# Antibody Fv variants against a RidA family protein

The target is a bacterial RidA family protein: MRKAVFTDGASKGDGPYSQGVISGGFVFVSGQGPLDPKTGEILGETIEEQAKLTMDNIKGIVEAAGSSMDDVVKITVYLERMSDFAAFNRVYKTYFDEPFPARTCVQAGLDDILVEIDAVAKIPDEA

The starting Fv, numbered sequentially along each chain: VH: EVTLKESGPALVKPTQTLTLTCTFSGFSLIGSRRIVGWIRQPPGKALEWLANINGIDDKDYNPSLKNRLTISKDTSKNQVVLTMTNMDPVDTATYYCARLSNGVVKVWGQGTMVTVSS VL: DIQMTQSPSSLSASVGDRVTITCLASEDISGKVAWYQQKPGKAPKLLIYANSYLRSGVPSRFSGSGSGTDYTLTISSLQPEDFATYYCQQNDKLPLTFGGGTKVEIK

Modelled complex:
């Protein structure tokens, strides 16, 4: 039914959730933060640094599921501060070509991080 | 801006209980995993971590002092309280309240000197 | 508990000198080391976290390096305001533990 995705190439969770779940031809990627895949430490002092690591964690899980950033259809972004919105976008846009994924971006209280992102990607059909 | 300020007695007699209050600003613990902790430094000596608490009431104590320490919080007042029982002259130190992230001290309070003597 | 052995315990140096401080962990801590500066009568201040990441506002003459059990704080060109005591700290396992400190004094 649902199938878990795991990779050492992205940050690992310690709670009751998978890095990603495959179902119905899609991968659903759990909320990622700016965590080092190797150590789990929060890295980066700026939204630009944290956005890059967070997007790289998303990319790692999407690729482990047999998909790509070109196949991402939905992104949800949570920002600690909406004043970071423009700077976040400058980093975010480097991960995609047009047409961009559908996106929601909202402010939310985050524990010690400036950004958290989840994603949905289509897994290409074999036929 | 994150700030933390310690308050409590400057002098404590041996065997008494020390109670220190940390009042912080610039962040909230309500419903969060953000960490406030306590670290002490005896005069001229190395730093020693004492205890941590987060907003969902997870607590960690230094095992060497576990039976003597209690950490608690009042999130509505932005306060964390450390209680240390059976004080001894070797516990003379500056006590720091701290904001920790991932086990690293991001922000230190100014510290409060506590002397334990008769 | 992870012991952090810091060396030297003190050193004397001149403005402009390159200064190196070493911290040895009793077991592999996978780069989970932070470095603090403390001036007399003041609280410590975070310089470096996660081995090599510089805290905002810290001058670029400070750097951290190392792996496994061996870690180093380097000041590339010592300035008058850098005369202080420096501490390493591991954040791999509880209890959090600190090195004994290195006092950097003016020659």
């Amino acid at each position: 039914m649902r199938k878990a995705v795991f990779t050492d190439g992205a940050s690992k969770g310690d709670g009751p959730y998978s890095q990603g779940v495959i179902s119905g031809g899609f991968v659903f990627v759990s909320g990622q933060g700016p965590l080092d895949p190797k150590t789990g430490e929060i890295l980066g002092e700026t939204i630009e640094e944290q956005a890059k690591l967070t997007m790289d964690n998303i990319k790692g899980i999407v690729e482990a599921a047999g998909s790509s950033m070109d196949d991402v259809v939905k992104i949800t972004v949570y920002l600690e501060r909406m004043s970071d919105f423009a700077a976040f976008n400058r980093v975010y846009k480097t991960y995609f070509d047009e047409p961009f994924p559908a996106r929601t971006c909202v402010q939310a209280g985050l524990d010690d991080i400036l950004v958290e992102i989840d994603a949905v990607a289509k897994i290409p059909d074999e036929a | 801006e994150v700030t933390l300020k310690e308050s409590g007695p400057a002098l404590v007699k041996p065997t008494q209980t020390l109670t220190l209050t940390c009042t912080f600003s610039g962040f909230s613990l309500i419903g969060s995993r953000r960490i406030v902790g306590w670290i002490r430094q005896p005069p001229g000596k190395a730093l020693e971590w004492l205890a941590n608490i987060n907003g969902i009431d997870d607590k960690d104590y230094n095992p060497s002092l576990k039976n003597r320490l209690t950490i608690s919080k009042d999130t509505s007042k932005n306060q964390v309280v450390l209680t240390m029982t059976n004080m001894d002259p070797v516990d003379t130190a500056t006590y720091y309240c701290a904001r920790l992230s991932n086990g690293v001290v991001k922000v230190w309070g100014q510290g409060t000197m506590v002397t334990v003597s008769s | 508990d992870i012991q952090m052995t810091q060396s030297p315990s003190s050193l004397s140096a001149s403005v402009g000198d390159r200064v190196t401080i070493t911290c040895l962990a009793s077991e592999d801590i996978s780069g989970k080391v932070a470095w603090y500066q403390q001036k007399p009568g003041k609280a410590p201040k975070l310089l470096i976290y996660a081995n090599s990441y510089l805290r905002s506002g810290v001058p670029s003459r400070f750097s951290g390096s190392g792996s496994g059990t061996d870690y180093t704080l380097t000041i590339s060109s010592l300035q008058p305001e850098d005369f202080a005591t420096y501490y390493c700290q591991q954040n791999d396992k509880l209890p959090l533990t600190f090195g004994g400190g290195t006092k950097v004094e003016i020659k």

All structures and binding effects here are computed estimates that only experiments could confirm.

## Light-chain loops facing target T39, E41 and E45

Trial 1. Is light K32H predicted to enhance affinity, reduce it or leave it unchanged?

Result: It is predicted to reduce affinity, so the starting design remains the baseline, the best design so far. Light K32, in CDR-L1, hydrogen-bonds to the backbone of target T39 and lies against target T39 and E41. The variant cannot be placed reliably on the target, but histidine, shorter and mostly uncharged, may lack the reach and charge that suit this acidic loop.

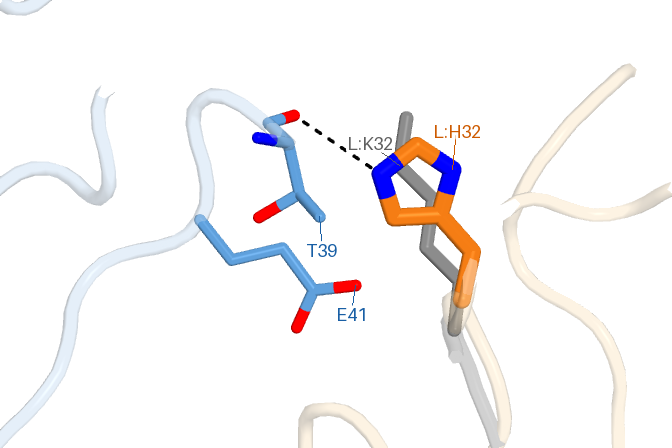
Light K32H near target T39 and E41, with the old side chain in gray, the new one in orange and target residues in blue. These views use one predicted model apiece and draw its polar contacts as dashes; some don't hold up in repeat predictions, and the text doesn't count them.

Trial 2. True or false: would light K32N cost the Fv some of its binding?

Result: True, the predicted loss is large, and the baseline stands. The bound arrangement is again uncertain. Asparagine can form hydrogen bonds but is short and neutral, so both substitutions suggest that polarity alone cannot replace lysine beside target T39 and E41.

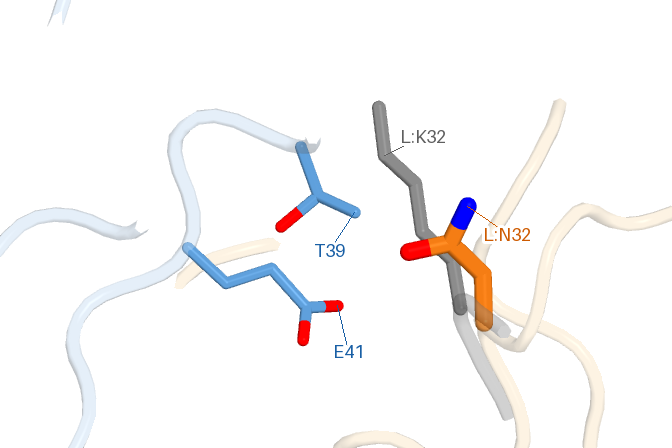
Light K32N near target T39 and E41.

Trial 3. Assume light R55K is introduced. Is binding predicted to drop?

Result: Yes, it is predicted to drop, and arginine stays. Light R55, in CDR-L2, forms a salt bridge with target E45. Lysine keeps the charge, so arginine's longer reach or broad, flat tip may matter, although there is no dependable model of the variant to confirm this.

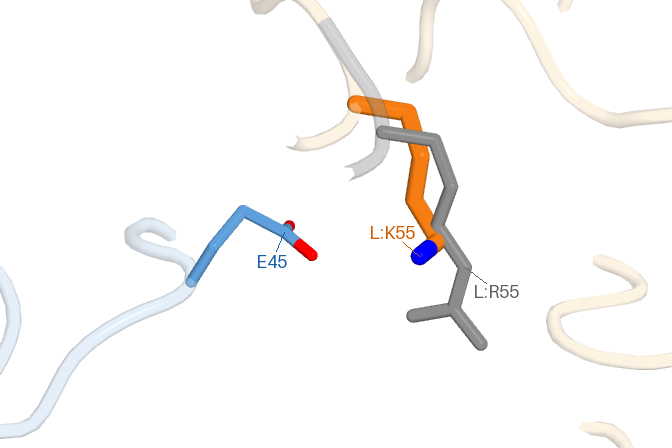
Light R55K beside target E45.

## Around target L43, G44 and E45

Trial 4. Is heavy K106S likely to strengthen binding?

Result: No, it is predicted to weaken binding greatly and is set aside. Heavy K106, in CDR-H3, only grazes target E45, and the variant's placement is uncertain, so the contacts do not explain so large a loss. The lysine may supply useful charge near an acidic surface or support the shape of its own loop.

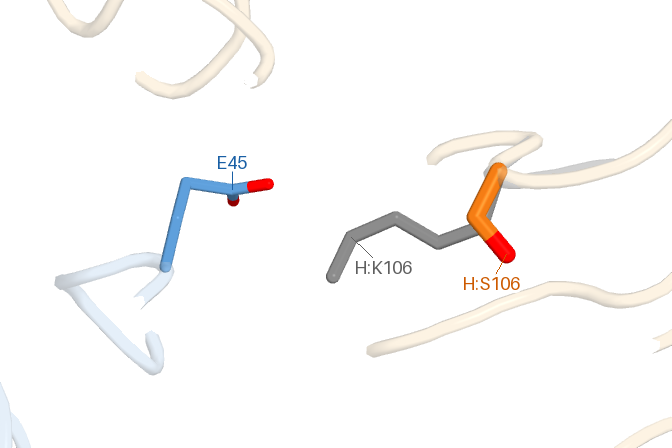
Heavy K106S near target E45, with the variant laid onto the baseline's pose.

Trial 5. What is the expected binding outcome of light Y49R relative to the baseline?

Result: Binding is expected to be severely impaired, and tyrosine stays. Light Y49, a framework residue, rests against target L43 and E45 and hydrogen-bonds to target E45 and the backbone of target G44. No reliable complex emerges for the variant. Despite the nearby glutamate, a flexible, charged side chain is probably a poor partner for the nonpolar target L43.

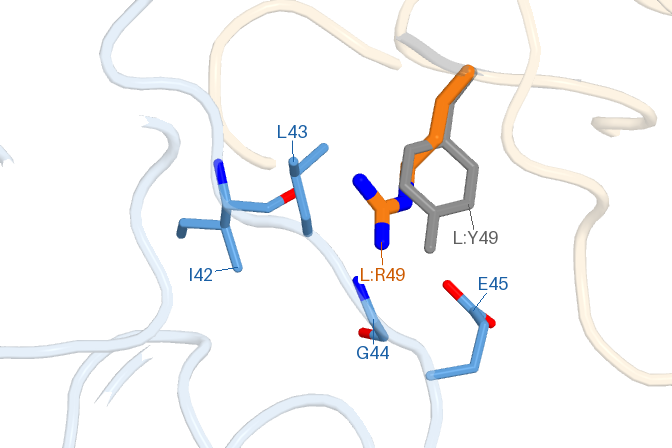
Light Y49R, overlaid on the baseline's pose, with target I42, L43, G44 and E45.

Trial 6. Should light Y53W be classed as affinity-enhancing, affinity-reducing or neutral?

Result: It is predicted to be affinity-enhancing and becomes the baseline. In CDR-L2, light Y53 lies against target L43 alone, whereas tryptophan also reaches target G44 and the helix residue L53. The larger ring plausibly buries more nonpolar surface, outweighing the loss of packing between heavy R33 and target D111.

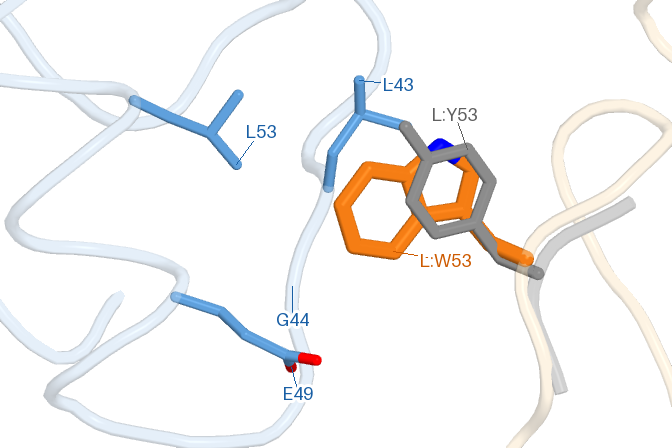
Light Y53W with target L43, G44, E49 and L53.

## CDR-L1 and CDR-L2 along the target loop

Trial 7. Is it true that light S30K would cost the Fv some binding?

Result: False; binding is predicted to be retained at about the same level, and the baseline is unchanged. Serine and lysine at this CDR-L1 position both merely brush target T39, so the added length and charge appear to find no partner.

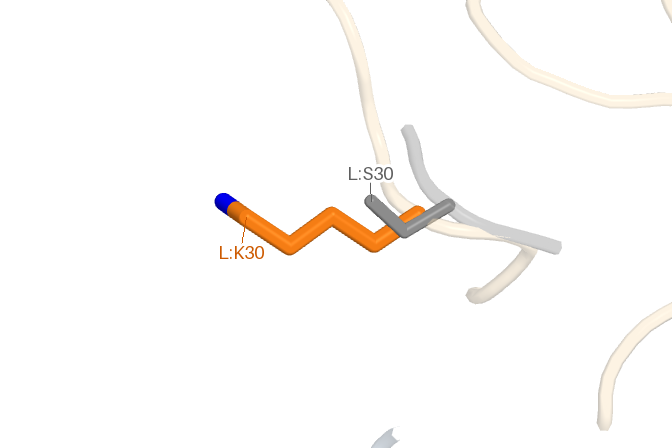
Light S30K, with no target residue close enough to be drawn.

Trial 8. Suppose light G31L and light R55K are introduced together. Is binding predicted to drop?

Result: Yes, a drop is predicted, and the pair is not adopted. Light G31, in CDR-L1, has marginal contact with target E41, and the leucine finds no lasting partner. Light K55 keeps the salt bridge to target E45. Elsewhere, heavy N102 gains a hydrogen bond to the backbone of target I42, while light K32 loses its packing against target E41. Trial 3 makes light R55K a plausible cause, but the leucine's share is not isolated.

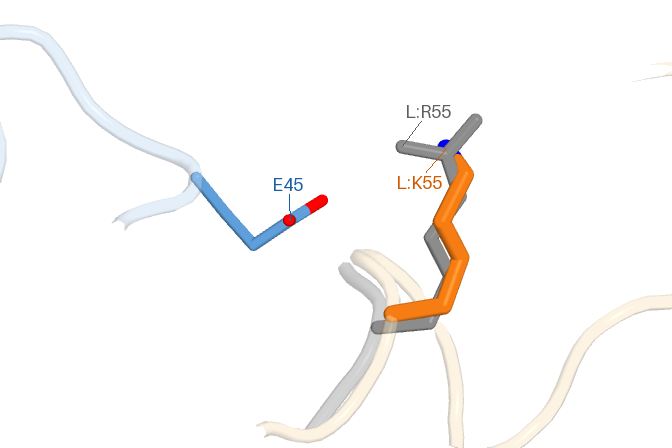
Light R55K beside target E45.

Trial 9. Is light W53N likely to strengthen binding?

Result: No, predicted binding is far weaker, and tryptophan stays. Its ring covers target L43, G44 and L53, whereas asparagine hardly reaches target L43. The backbone of light S56 also loses its hydrogen bond to target E45. Together with trial 6, this suggests that the patch rewards a broad aromatic surface.

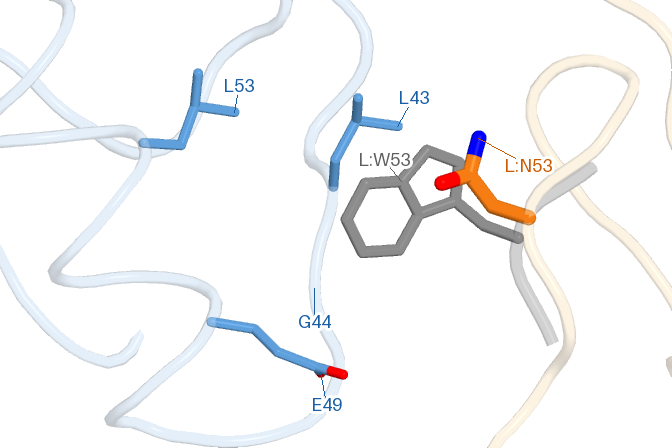
Light W53N with target L43, G44, E49 and L53.

Trial 10. How are light Y49K and light S56Y together expected to compare with the baseline?

Result: Binding is expected to be greatly impaired, and neither mutation is kept. In the baseline, light Y49 engages target L43, G44 and E45, while light S56, in CDR-L2, sits against target E45 and hydrogen-bonds to it through its own backbone. The variant's contacts cannot be assigned with confidence. A positive charge at light position 49 recalls trial 5, but crowding by the new tyrosine could also contribute.

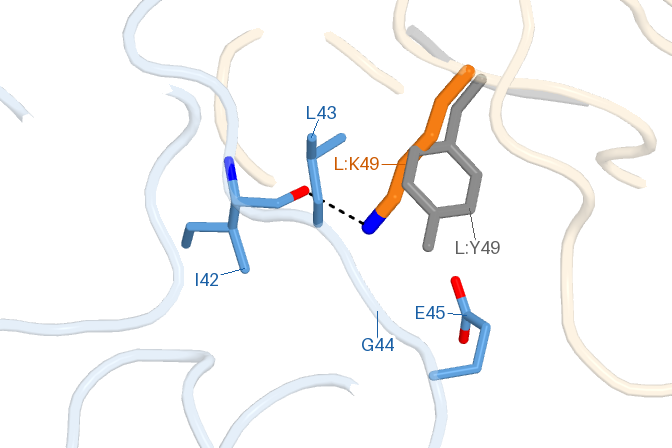
Light Y49K with target I42, L43, G44 and E45.

## CDR-H1 and CDR-L1 at the edges of the interface

Trial 11. Is heavy S28E best classed as enhancing, reducing or neutral for affinity?

Result: It enhances predicted affinity and joins light Y53W in the baseline. Neither serine nor glutamate at this CDR-H1 position makes sustained contact with the target, but nearby residues change. Heavy S32 gains backbone and side-chain hydrogen bonds to target D111, and heavy R33 gains one to that residue's backbone. Light K32, meanwhile, loses its packing against target E41. The benefit is probably indirect, perhaps because glutamate helps position this arginine-bearing loop.

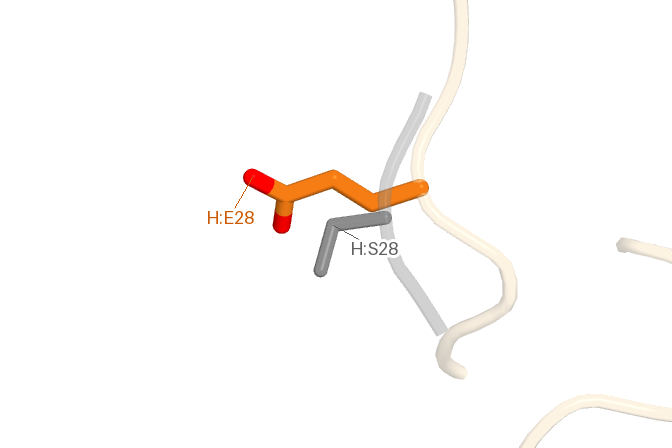
Heavy S28E, with no target residue near enough to be drawn.

Trial 12. True or false: would light S30K together with light G31L cost some binding?

Result: False; the pair gains predicted binding, and both mutations enter the baseline. Light K30, like the serine, only skims target T39. Light L31 now nestles against target K38, where glycine has no stable contact. Light R55 gains packing against target E45, and heavy S101 loses its hydrogen bond to target D112.

Leucine meeting the hydrocarbon stem of target K38 is a plausible explanation. However, that contact is absent in trial 8, and neither mutation is tested alone on this baseline, so the credit belongs to the pair.

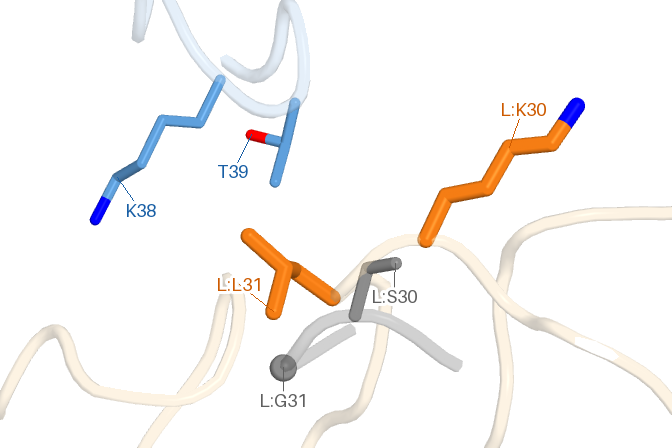
Light G31L and light S30K with target K38 and T39.

## The light framework, CDR-L2 and CDR-H3

Trial 13. If light Y49L is introduced, is binding predicted to drop?

Result: No, it is predicted to stay about level, and the baseline keeps tyrosine. Leucine still lies against target L43 but gives up the contacts with target G44 and E45. The salt bridge from heavy R34 to target E80 also disappears, as does the packing of light W53 against target E49. Set beside the arginine and lysine variants, this suggests that nonpolar contact at light position 49 matters more than tyrosine's hydrogen bonds.

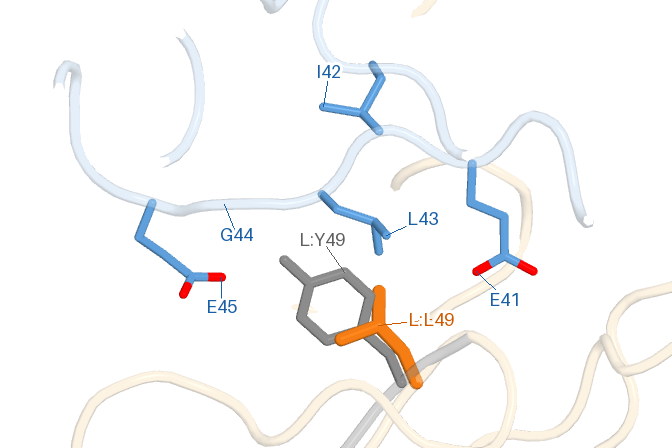
Light Y49L with target E41, I42, L43, G44 and E45.

Trial 14. Are heavy S101N and light R55N together likely to strengthen binding?

Result: No, they are predicted to weaken it sharply, and both are set aside. Heavy S101, in CDR-H3, sits at the fringe of target I42 and D112, and asparagine there forms a hydrogen bond to target D112. Light R55 presses against target E45, which the shorter asparagine scarcely reaches.

Elsewhere, heavy R33 gains contact with target I42, and heavy K106 forms a salt bridge with target E45. Lost are the salt bridge from heavy R34 to target E80 and the hydrogen bonds from heavy N102 to target I42 and from light S56 to target E45. Removing light R55 fits the earlier losses, but the two mutations' effects cannot be separated.

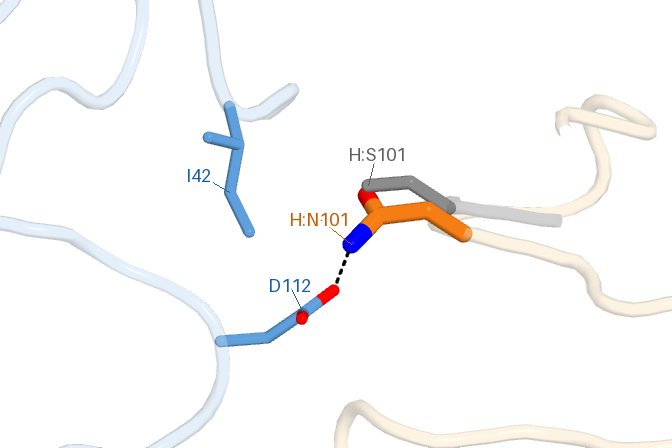
Heavy S101N with target I42 and D112.

Trial 15. What binding outcome is expected for heavy N102D relative to the baseline?

Result: Binding is expected to be comparable, and the baseline keeps asparagine. Both residues at this CDR-H3 position rest against target E41 and hydrogen-bond to the backbone of target I42. Heavy R33 gains contact with target I42 but loses its hydrogen bond to the backbone of target D111, while heavy S101 regains one to target D112. The shared shape seems to matter more here than the charge.

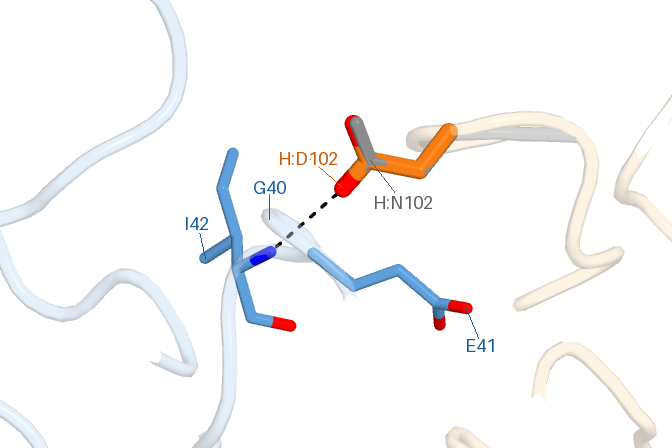
Heavy N102D with target G40, E41 and I42.

## The whole interface

The best design overall is that of trial 12, which carries heavy S28E and light S30K, G31L and Y53W. It is predicted to bind far better than the start, and its interface is modelled with confidence.

Its sequence is: VH: EVTLKESGPALVKPTQTLTLTCTFSGFELIGSRRIVGWIRQPPGKALEWLANINGIDDKDYNPSLKNRLTISKDTSKNQVVLTMTNMDPVDTATYYCARLSNGVVKVWGQGTMVTVSS VL: DIQMTQSPSSLSASVGDRVTITCLASEDIKLKVAWYQQKPGKAPKLLIYANSWLRSGVPSRFSGSGSGTDYTLTISSLQPEDFATYYCQQNDKLPLTFGGGTKVEIK

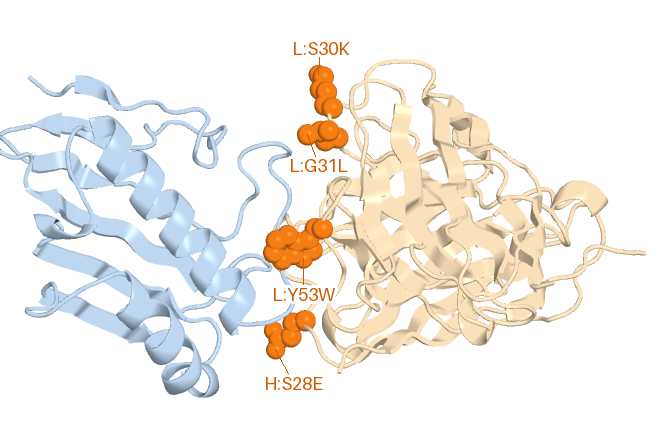
The final complex, with the target in pale blue, the Fv in pale orange and the side chains that differ from the start as orange spheres.

On the light chain, the predictions favor a large aromatic residue at position 53, where tryptophan spans target L43, G44, E49 and L53, and an uncharged tyrosine or leucine at position 49 against target L43. They also favor long, basic side chains at light K32, beside target T39, and light R55, beside target E45. Light K30 and L31 are favored as a pair, with the leucine against target K38. Light S56 and N91 add hydrogen bonds to target E45 and E41, respectively.

On the heavy chain, the modelled interface meets acidic target residues with polar and basic ones. Heavy S32 and R33 hold target D111, heavy R34 pairs with target E80, and heavy R99 pairs with target D112, although no trial mutates these positions. The predictions favor glutamate at heavy position 28 and lysine at heavy position 106 despite little or no direct contact, and they accept asparagine or aspartate at heavy position 102.

The predictions disfavor a positive charge at light position 49, a small polar residue at light position 53, and shorter, neutral replacements for light K32 or heavy K106. At light R55, even the conservative change to lysine lowers predicted binding.